# Side-chain recognition between a minibinder and a HIT domain-containing protein

The target was a HIT domain-containing protein from Actinomycetes.

Target sequence: MDCPFCLPAVASLIVLENDSCYAIWTEEVPVGSAMVLPRAHRRTVFELTQAEWAATRDLLTELRAMIGRAHRPDGWNVGWNVDPVGGQSVLHAHCHLVPRYREEPLAGRGIRAWLKDPGNRPPQHAPVRTPSWRPAVDGAPVPAGSE

Starting minibinder sequence: MTYEESPIRIYEVILADVAADPSLPPELRAEARSILERIRAGEPYEVSRRSFRDLMKGRQAWLRAQ

This is the structural model for those sequences.
């Protein structure tokens, strides 16, 4: 399995590191955005050890000071996406550090802003889906609502 | 401006701070100044990133030894 966030693949991207974690720049997002990742291949943030949590916090603090010194953002978002439904496309835990600026078009909108989009609103009176999952008889999954 | 130029500004600002910090050893400060000069002379971004990483690693090691 070739994880793009594991060594050696990630090595040329590392900008800052400590004992348990490293940081890389996030491209194609607000200027100065970064990610902090554990060196060990942890799938999600919930698999971090206590030492890895501390190393993450320390590296985030250092990155924030560096980015703040250079770009003087007006605010920040810090967060994790977990599992594909939560927006995690690479299953190696990574914490986003995103500087925010008063002049940006969406200033003041936090990490929940997209959830409030009317296009994400479930139908108010739609029937409640009842999961009907069962173990497959011959190994094939049974579709929801069948039986 | 490209996304690559954004990290270069961070490097320049931080390297200048390291070079000017009297609490850091002269060799580390001289290295920071050297990297900064190369960036301003047009060093490729990937080389600058590695130089910056190595400098900051050395700085961290020195600080932990204090």
């Amino acid at each position: 399995m070739d994880c793009p966030f594991c060594l050696p693949a990630v090595a040329s991207l590392i900008v800052l590191e400590n004992d348990s974690c490293y940081a890389i720049w996030t491209e194609e997002v607000p200027v100065g955005s970064a990610m902090v990742l554990p060196r060990a291949h942890r799938r999600t943030v919930f698999e971090l050890t206590q030492a890895e949590w501390a190393a993450t916090r320390d590296l985030l603090t250092e990155l924030r000071a560096m980015i703040g010194r250079a770009h003087r953002p007006d605010g920040w978002n810090v967060g994790w996406n977990v599992d594909p439904v939560g927006g995690q496309s690479v299953l190696h835990a990574h914490c986003h550090l995103v500087p925010r600026y008063r002049e940006e078009p969406l200033a003041g909108r936090g990490i929940r802003a997209w959830l409030k989009d009317p296009g994400n609103r479930p139908p108010q009176h739609a029937p409640v889906r009842t999961p009907s999952w069962r173990p497959a008889v011959d190994g094939a999954p049974v579709p929801a609502g069948s039986e | 401006m490209t996304y690559e130029e954004s990290p270069i500004r961070i490097y320049e600002v931080i390297l200048a701070d390291v070079a000017a910090d009297p609490s850091l050893p002269p060799e580390l400060r001289a290295e920071a100044r050297s990297i900064l000069e190369r960036i301003r002379a047009g060093e490729p971004y990937e080389v600058s990133r590695r130089s910056f990483r190595d400098l900051m690693k050395g700085r961290q090691a020195w600080l932990r030894a204090q």

All structures were predicted, and every effect on binding was computed from them rather than measured.

## Anchoring side chains of helices 1 and 3

The first variant changed lysine 57 to aspartate and arginine 64 to asparagine in binder helix 3, and predicted binding was greatly reduced. Lys57 had rested against target Glu17, and Arg64 had formed a salt bridge with target Asp19. The variant could not be placed reliably. Removing two positive charges and adding a negative one probably clashed with this acidic patch, although neither replacement was tested alone.

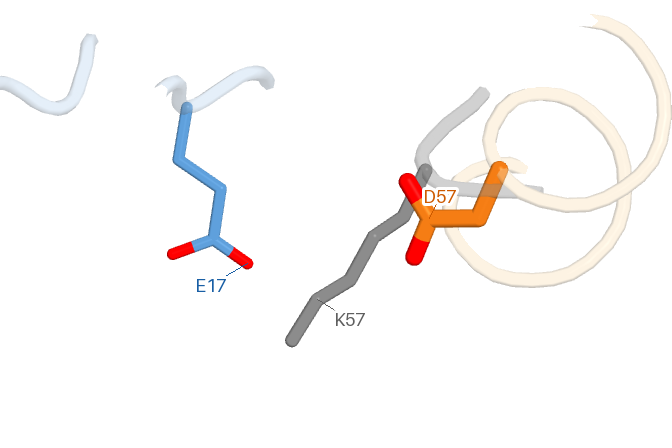
Lysine 57 to aspartate beside target Glu17, with the old side chain gray, the new one orange and the target blue. The close-ups each come from a single predicted structure, whose polar contacts are dashed; the description keeps to bonds found in a majority of the models.

Changing isoleucine 10 to leucine in helix 1 reduced predicted binding relative to the parent, the best design so far. Ile10 had nestled among target Trp25, Met66, Ile67, Ala70 and His71, and leucine kept all but His71. Since the two side chains are isomers, the site appeared sensitive to where the chain branched.

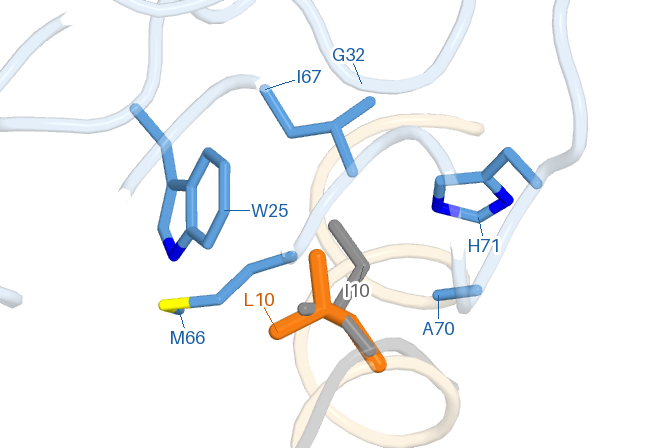
Isoleucine 10 to leucine among target Trp25, Met66, Ile67, Ala70 and His71.

Predicted binding was sharply reduced by arginine 49 to phenylalanine in helix 3. The arginine had hydrogen-bonded to the backbone of target Ser12 while lying against Leu13 and Val15. A phenyl ring offers nonpolar surface but cannot donate that bond, which may explain why no convincing complex emerged.

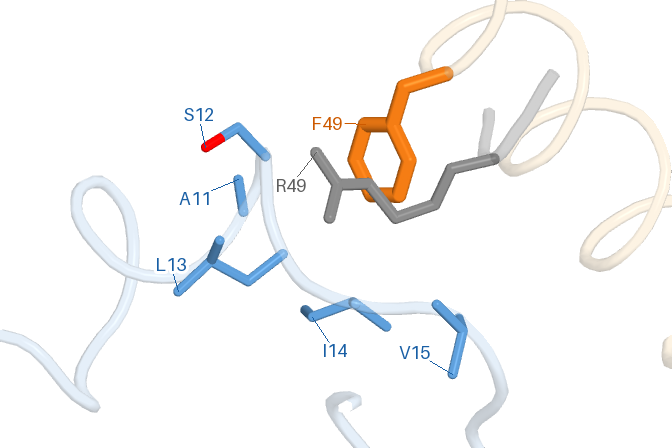
Arginine 49 to phenylalanine beside the target stretch from Ala11 to Val15.

Valine 13 to tryptophan, in helix 1, also greatly reduced predicted binding. The compact valine had sat against Arg69 and Ala70 on a target helix, whereas the variant had no dependable binding position. The helices probably approached too closely to admit an indole ring.

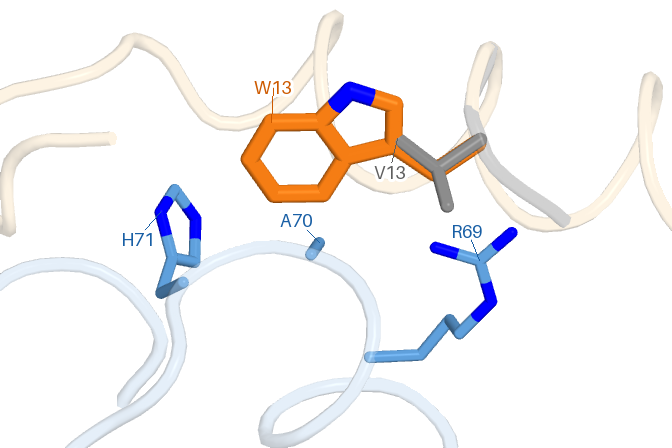
Valine 13 to tryptophan, overlaid on the parent's pose near target Arg69, Ala70 and His71.

## Helix 3 along the target strand

With lysine 57 changed to arginine, predicted binding was reduced. Lysine had simply packed against target Glu17, while arginine formed a salt bridge with it. The contacts did not explain the loss, but they showed that a new ion pair need not improve an interface.

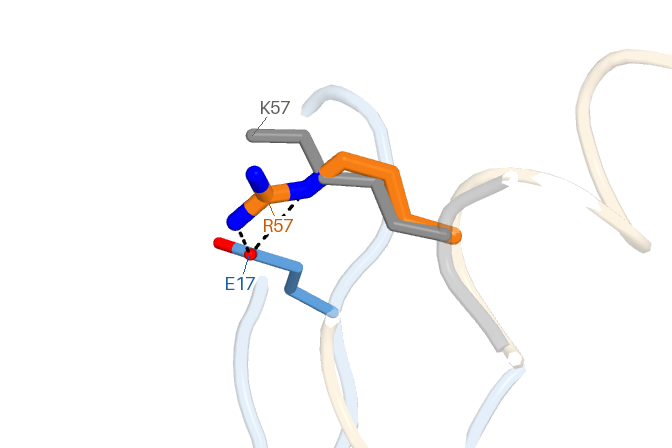
Lysine 57 to arginine beside target Glu17.

The neighboring replacement, methionine 56 to histidine, reduced predicted binding. Histidine retained methionine's contact with target Leu16, reached Met66 and hydrogen-bonded to Glu62. Elsewhere, binder Tyr3 gained contacts with target Trp25 and Thr26, but binder Arg64 lost its salt bridge. That loss, or the cost of burying a polar ring, may have outweighed the additions.

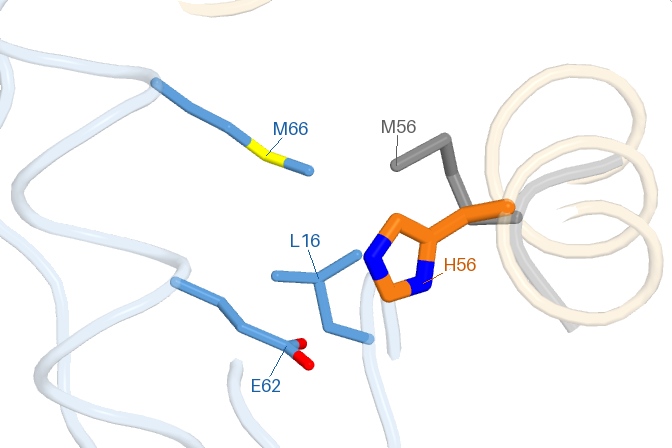
Methionine 56 to histidine among target Leu16, Glu62 and Met66.

One turn farther along, glutamine 60 to arginine improved predicted binding. Glutamine had only grazed target Glu17 and Asn18, whereas arginine lay against Asn18 and formed a salt bridge with Asp19. A longer, positive side chain plausibly suited this acidic stretch. Binder Arg49 also gained a hydrogen bond to the backbone of target Ile14, while binder Tyr11 and Phe52 lost contact with target Val15. This variant became the parent.

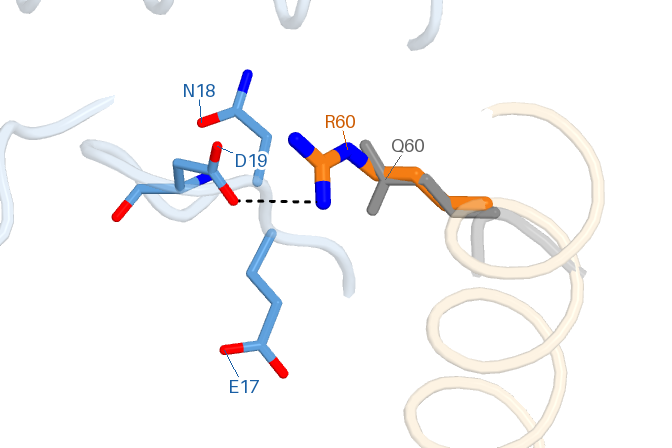
Glutamine 60 to arginine beside target Glu17, Asn18 and Asp19.

## The nonpolar face of helix 1

Changing the binder's isoleucine 14 to glutamine strongly reduced predicted binding. Isoleucine had packed against target Met66 and Arg69. Glutamine still touched Met66 but hydrogen-bonded to target Trp25 and the Val15 backbone. The binder shifted, separating its Pro7 from target Trp25 and breaking the bond from its Arg9 to the backbone of target Ala70. The amide seemed to find polar partners at the expense of the original fit.

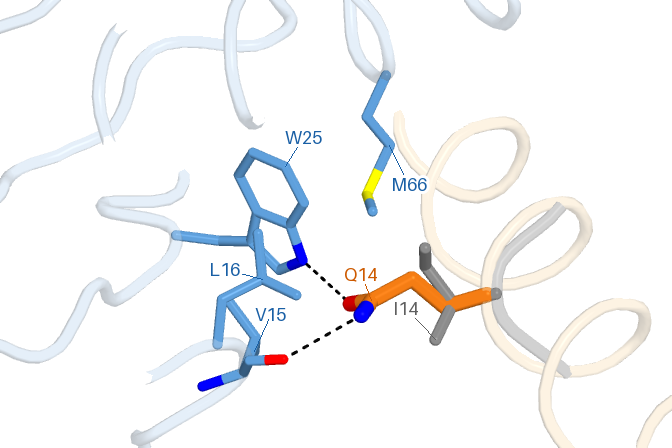
Isoleucine 14 to glutamine near target Val15, Leu16, Trp25 and Met66, with the parent overlaid on the new pose.

## The amino-terminal loop and the rim

Tyrosine 3 to arginine, in the binder's opening loop, left predicted binding essentially unchanged. In this parent the tyrosine touched target Val29 and Pro30, while arginine found no lasting partner. The loop contact apparently contributed little, and the parent was retained.

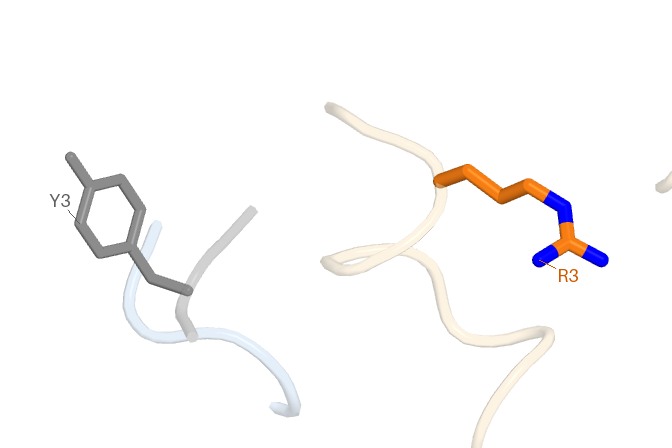
Tyrosine 3 to arginine, with the parent overlaid on the new pose and no target residue near enough to draw.

Aspartate 54 to glutamine and lysine 57 to leucine, both in helix 3, together improved predicted binding. Position 54 had no persistent target contact before or after. Lys57 had only brushed target Glu17 in this parent, whereas leucine settled against it. Packing on the glutamate's methylene groups may have helped, as may removing a negative charge from a helix facing acidic residues. The two effects were not separated, and both replacements were carried forward.

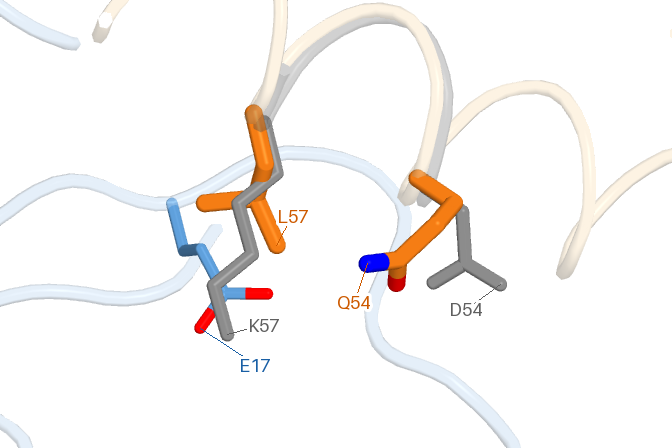
Lysine 57 to leucine and aspartate 54 to glutamine, shown with target Glu17.

Predicted binding was about the same after tyrosine 3 to asparagine and serine 34 to arginine. Asparagine kept the contact that tyrosine now made with target Glu27 and added a hydrogen bond to its backbone. Position 34, in helix 2, engaged the target in neither form. Both sites seemed tolerant, and neither replacement was kept.

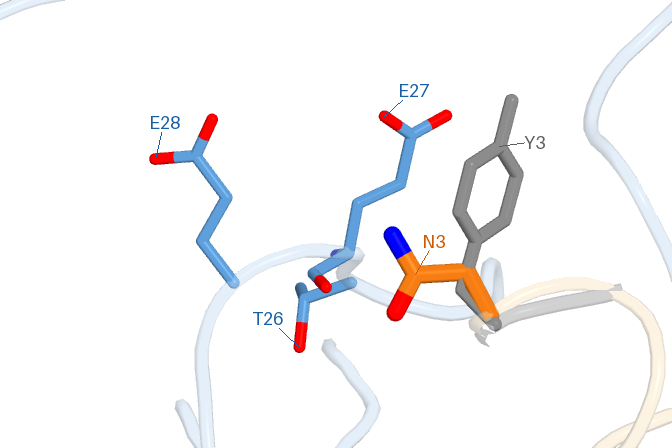
Tyrosine 3 to asparagine beside target Thr26, Glu27 and Glu28.

## Around target Leu16, Trp25 and Met66

Methionine 56 to lysine reduced predicted binding severely. Methionine had covered target Leu16, and with lysine no reliable complex was obtained. Together with the histidine variant, this suggested that the site preferred a nonpolar side chain and tolerated a positive charge especially poorly.

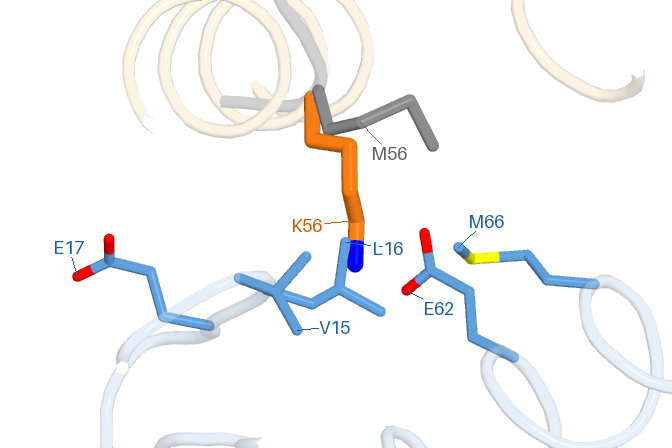
Methionine 56 to lysine, overlaid on the parent's pose near target Leu16, Glu62 and Met66.

A variant combining valine 13 to tryptophan with phenylalanine 52 to tyrosine showed greatly reduced predicted binding. Val13 had contacted target Arg69 and Ala70, and Phe52, in helix 3, had contacted target Met66. The variant's placement was uncertain. Because Trp13 had been so damaging alone, nothing firm could be concluded about the added hydroxyl at position 52.

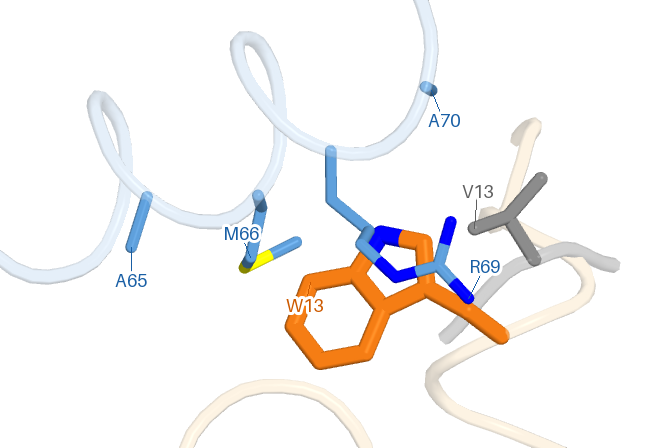
Valine 13 to tryptophan, overlaid on the parent's pose near target Ala65, Met66, Arg69 and Ala70.

Methionine 1 to histidine, paired with tyrosine 11 to arginine, strongly reduced predicted binding. Tyr11 in helix 1 had both packed against and hydrogen-bonded to target Trp25, but arginine bonded to the backbone of target Ser12 instead. The binder moved, and its Pro7 also left Trp25. At the terminus, histidine kept methionine's contact with target His71 and added Arg72 and Tyr101. Losing the aromatic pairing was a plausible cause, though it was not isolated.

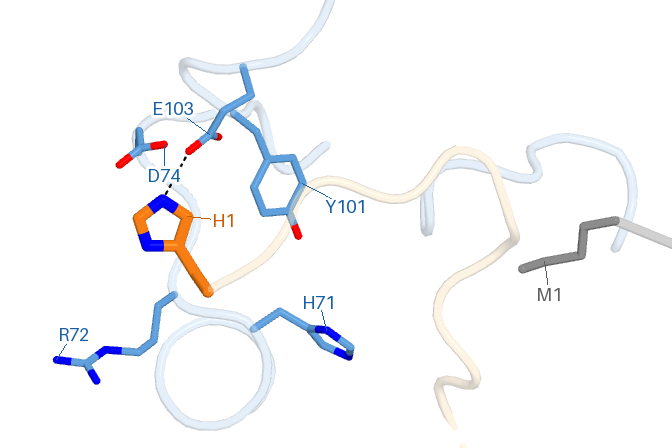
Methionine 1 to histidine near target His71, Arg72 and Tyr101, with the parent overlaid on the new pose.

## The length of helix 3

Predicted binding was greatly reduced by glutamate 46 to aspartate together with arginine 60 to glutamine. Either acid at position 46 only skimmed target Ser12. Arg60 had packed against target Asn18, though without its earlier salt bridge, and glutamine made just glancing contact with Glu17 and Asn18. The direction agreed with the earlier gain from arginine, but these modest contact changes did not explain the size of the loss.

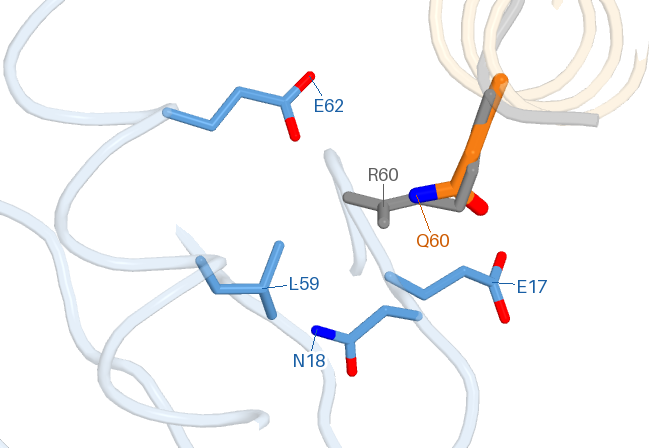
Arginine 60 to glutamine near target Glu17, Asn18, Leu59 and Glu62.

Changing phenylalanine 52 to arginine sharply reduced predicted binding. The ring had lain against target Met66, and the variant yielded no trustworthy arrangement. Aromatic rings pack well with methionine, whereas a charged guanidinium group was probably costly to bury there.

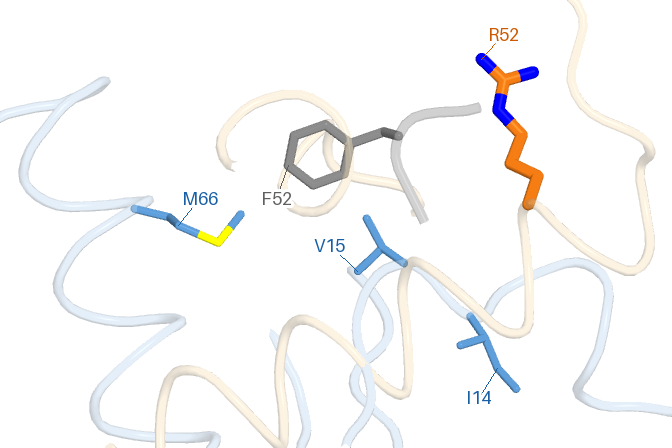
Phenylalanine 52 to arginine, overlaid on the parent's pose near target Ile14, Val15 and Met66.

## The charged borders

Aspartate 17 to glutamate in helix 1, with glutamate 46 to serine in helix 3, greatly reduced predicted binding. The longer acid preserved the salt bridge to target Arg69, while serine gave up a faint contact with target Ser12. The binder shifted, however, so that its Ile14 left Arg69 and its Ser6 lost a hydrogen bond to target His71. The extra methylene may have displaced helix 1, but position 46 could not be excluded, since both variants altering it fared badly.

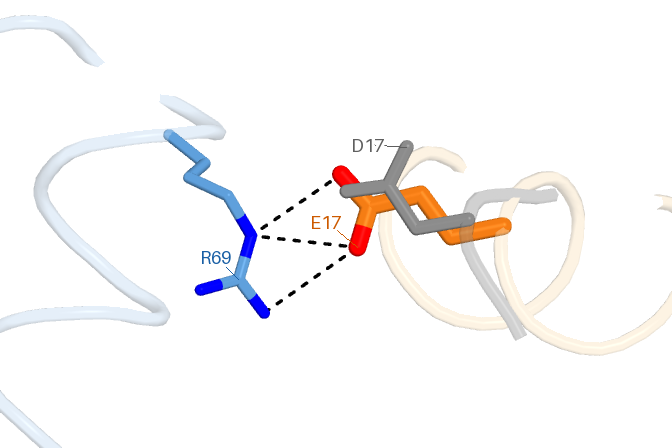
Aspartate 17 to glutamate beside target Arg69.

When tyrosine 3 to arginine was combined with arginine 60 to glutamine, predicted binding was reduced. Position 3 lost its contact with target Glu27. Gln60 still touched target Asn18 and hydrogen-bonded to the backbone of target Glu17. Since Arg3 alone had made little difference in an earlier parent, losing Arg60 was the likelier cause.

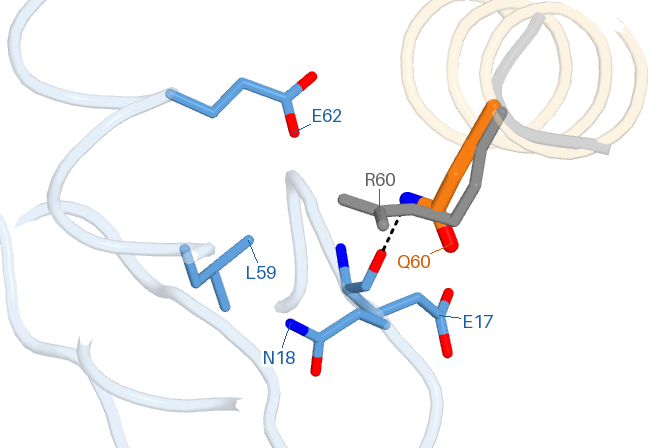
Arginine 60 to glutamine, shown with target Glu17, Asn18, Leu59 and Glu62.

Leucine 57 to tyrosine reduced predicted binding. Both side chains lay against target Glu17, so the contacts offered no clear reason, although the larger, stiffer ring may have fitted less well.

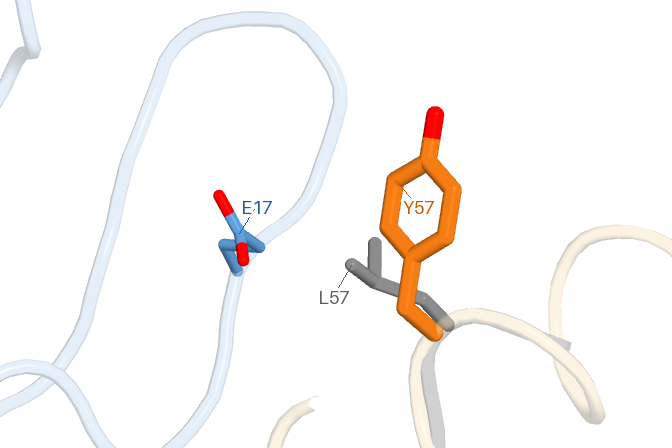
Leucine 57 to tyrosine beside target Glu17.

## The whole interface

The best design carried aspartate 54 to glutamine, lysine 57 to leucine and glutamine 60 to arginine. Its predicted binding was greatly improved over the start, and its interface was modelled with confidence.

Final sequence: MTYEESPIRIYEVILADVAADPSLPPELRAEARSILERIRAGEPYEVSRRSFRQLMLGRRAWLRAQ

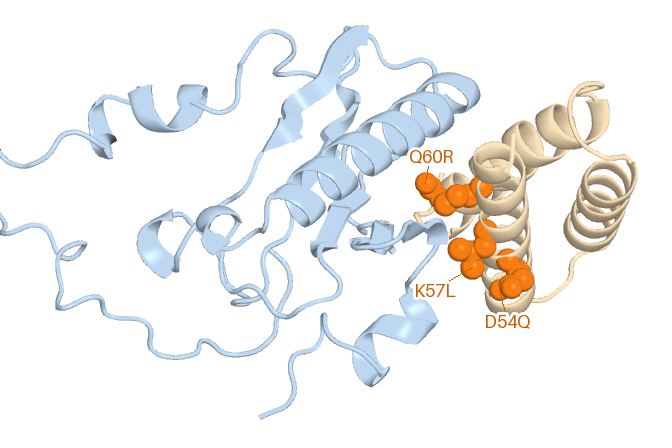
The final complex, with the target pale blue, the binder pale orange and the side chains that differ from the start as orange spheres.

The predictions favored a closely fitted nonpolar center. On binder helix 1, this meant isoleucines at 10 and 14 against the target helix bearing Met66, a compact valine at 13, and probably tyrosine at 11 against target Trp25. On helix 3, it meant phenylalanine at 52 and methionine at 56, covering target Met66 and Leu16 respectively.

Around that center, they favored arginine at 49 to bond with the target backbone, arginine at 60 near target Asn18 and Asp19, and leucine at 57 accompanied by glutamine at 54. The best design also kept salt bridges from binder Asp17 to target Arg69 and from binder Arg64 to target Asp19, although neither position was varied alone. Binder positions 3 and 34 tolerated the replacements tried.

The predictions disfavored polar or charged side chains in the center, a bulky ring at 13, phenylalanine at 49, and arginine or tyrosine at 57. Added hydrogen bonds did not rescue variants that disturbed the nonpolar fit.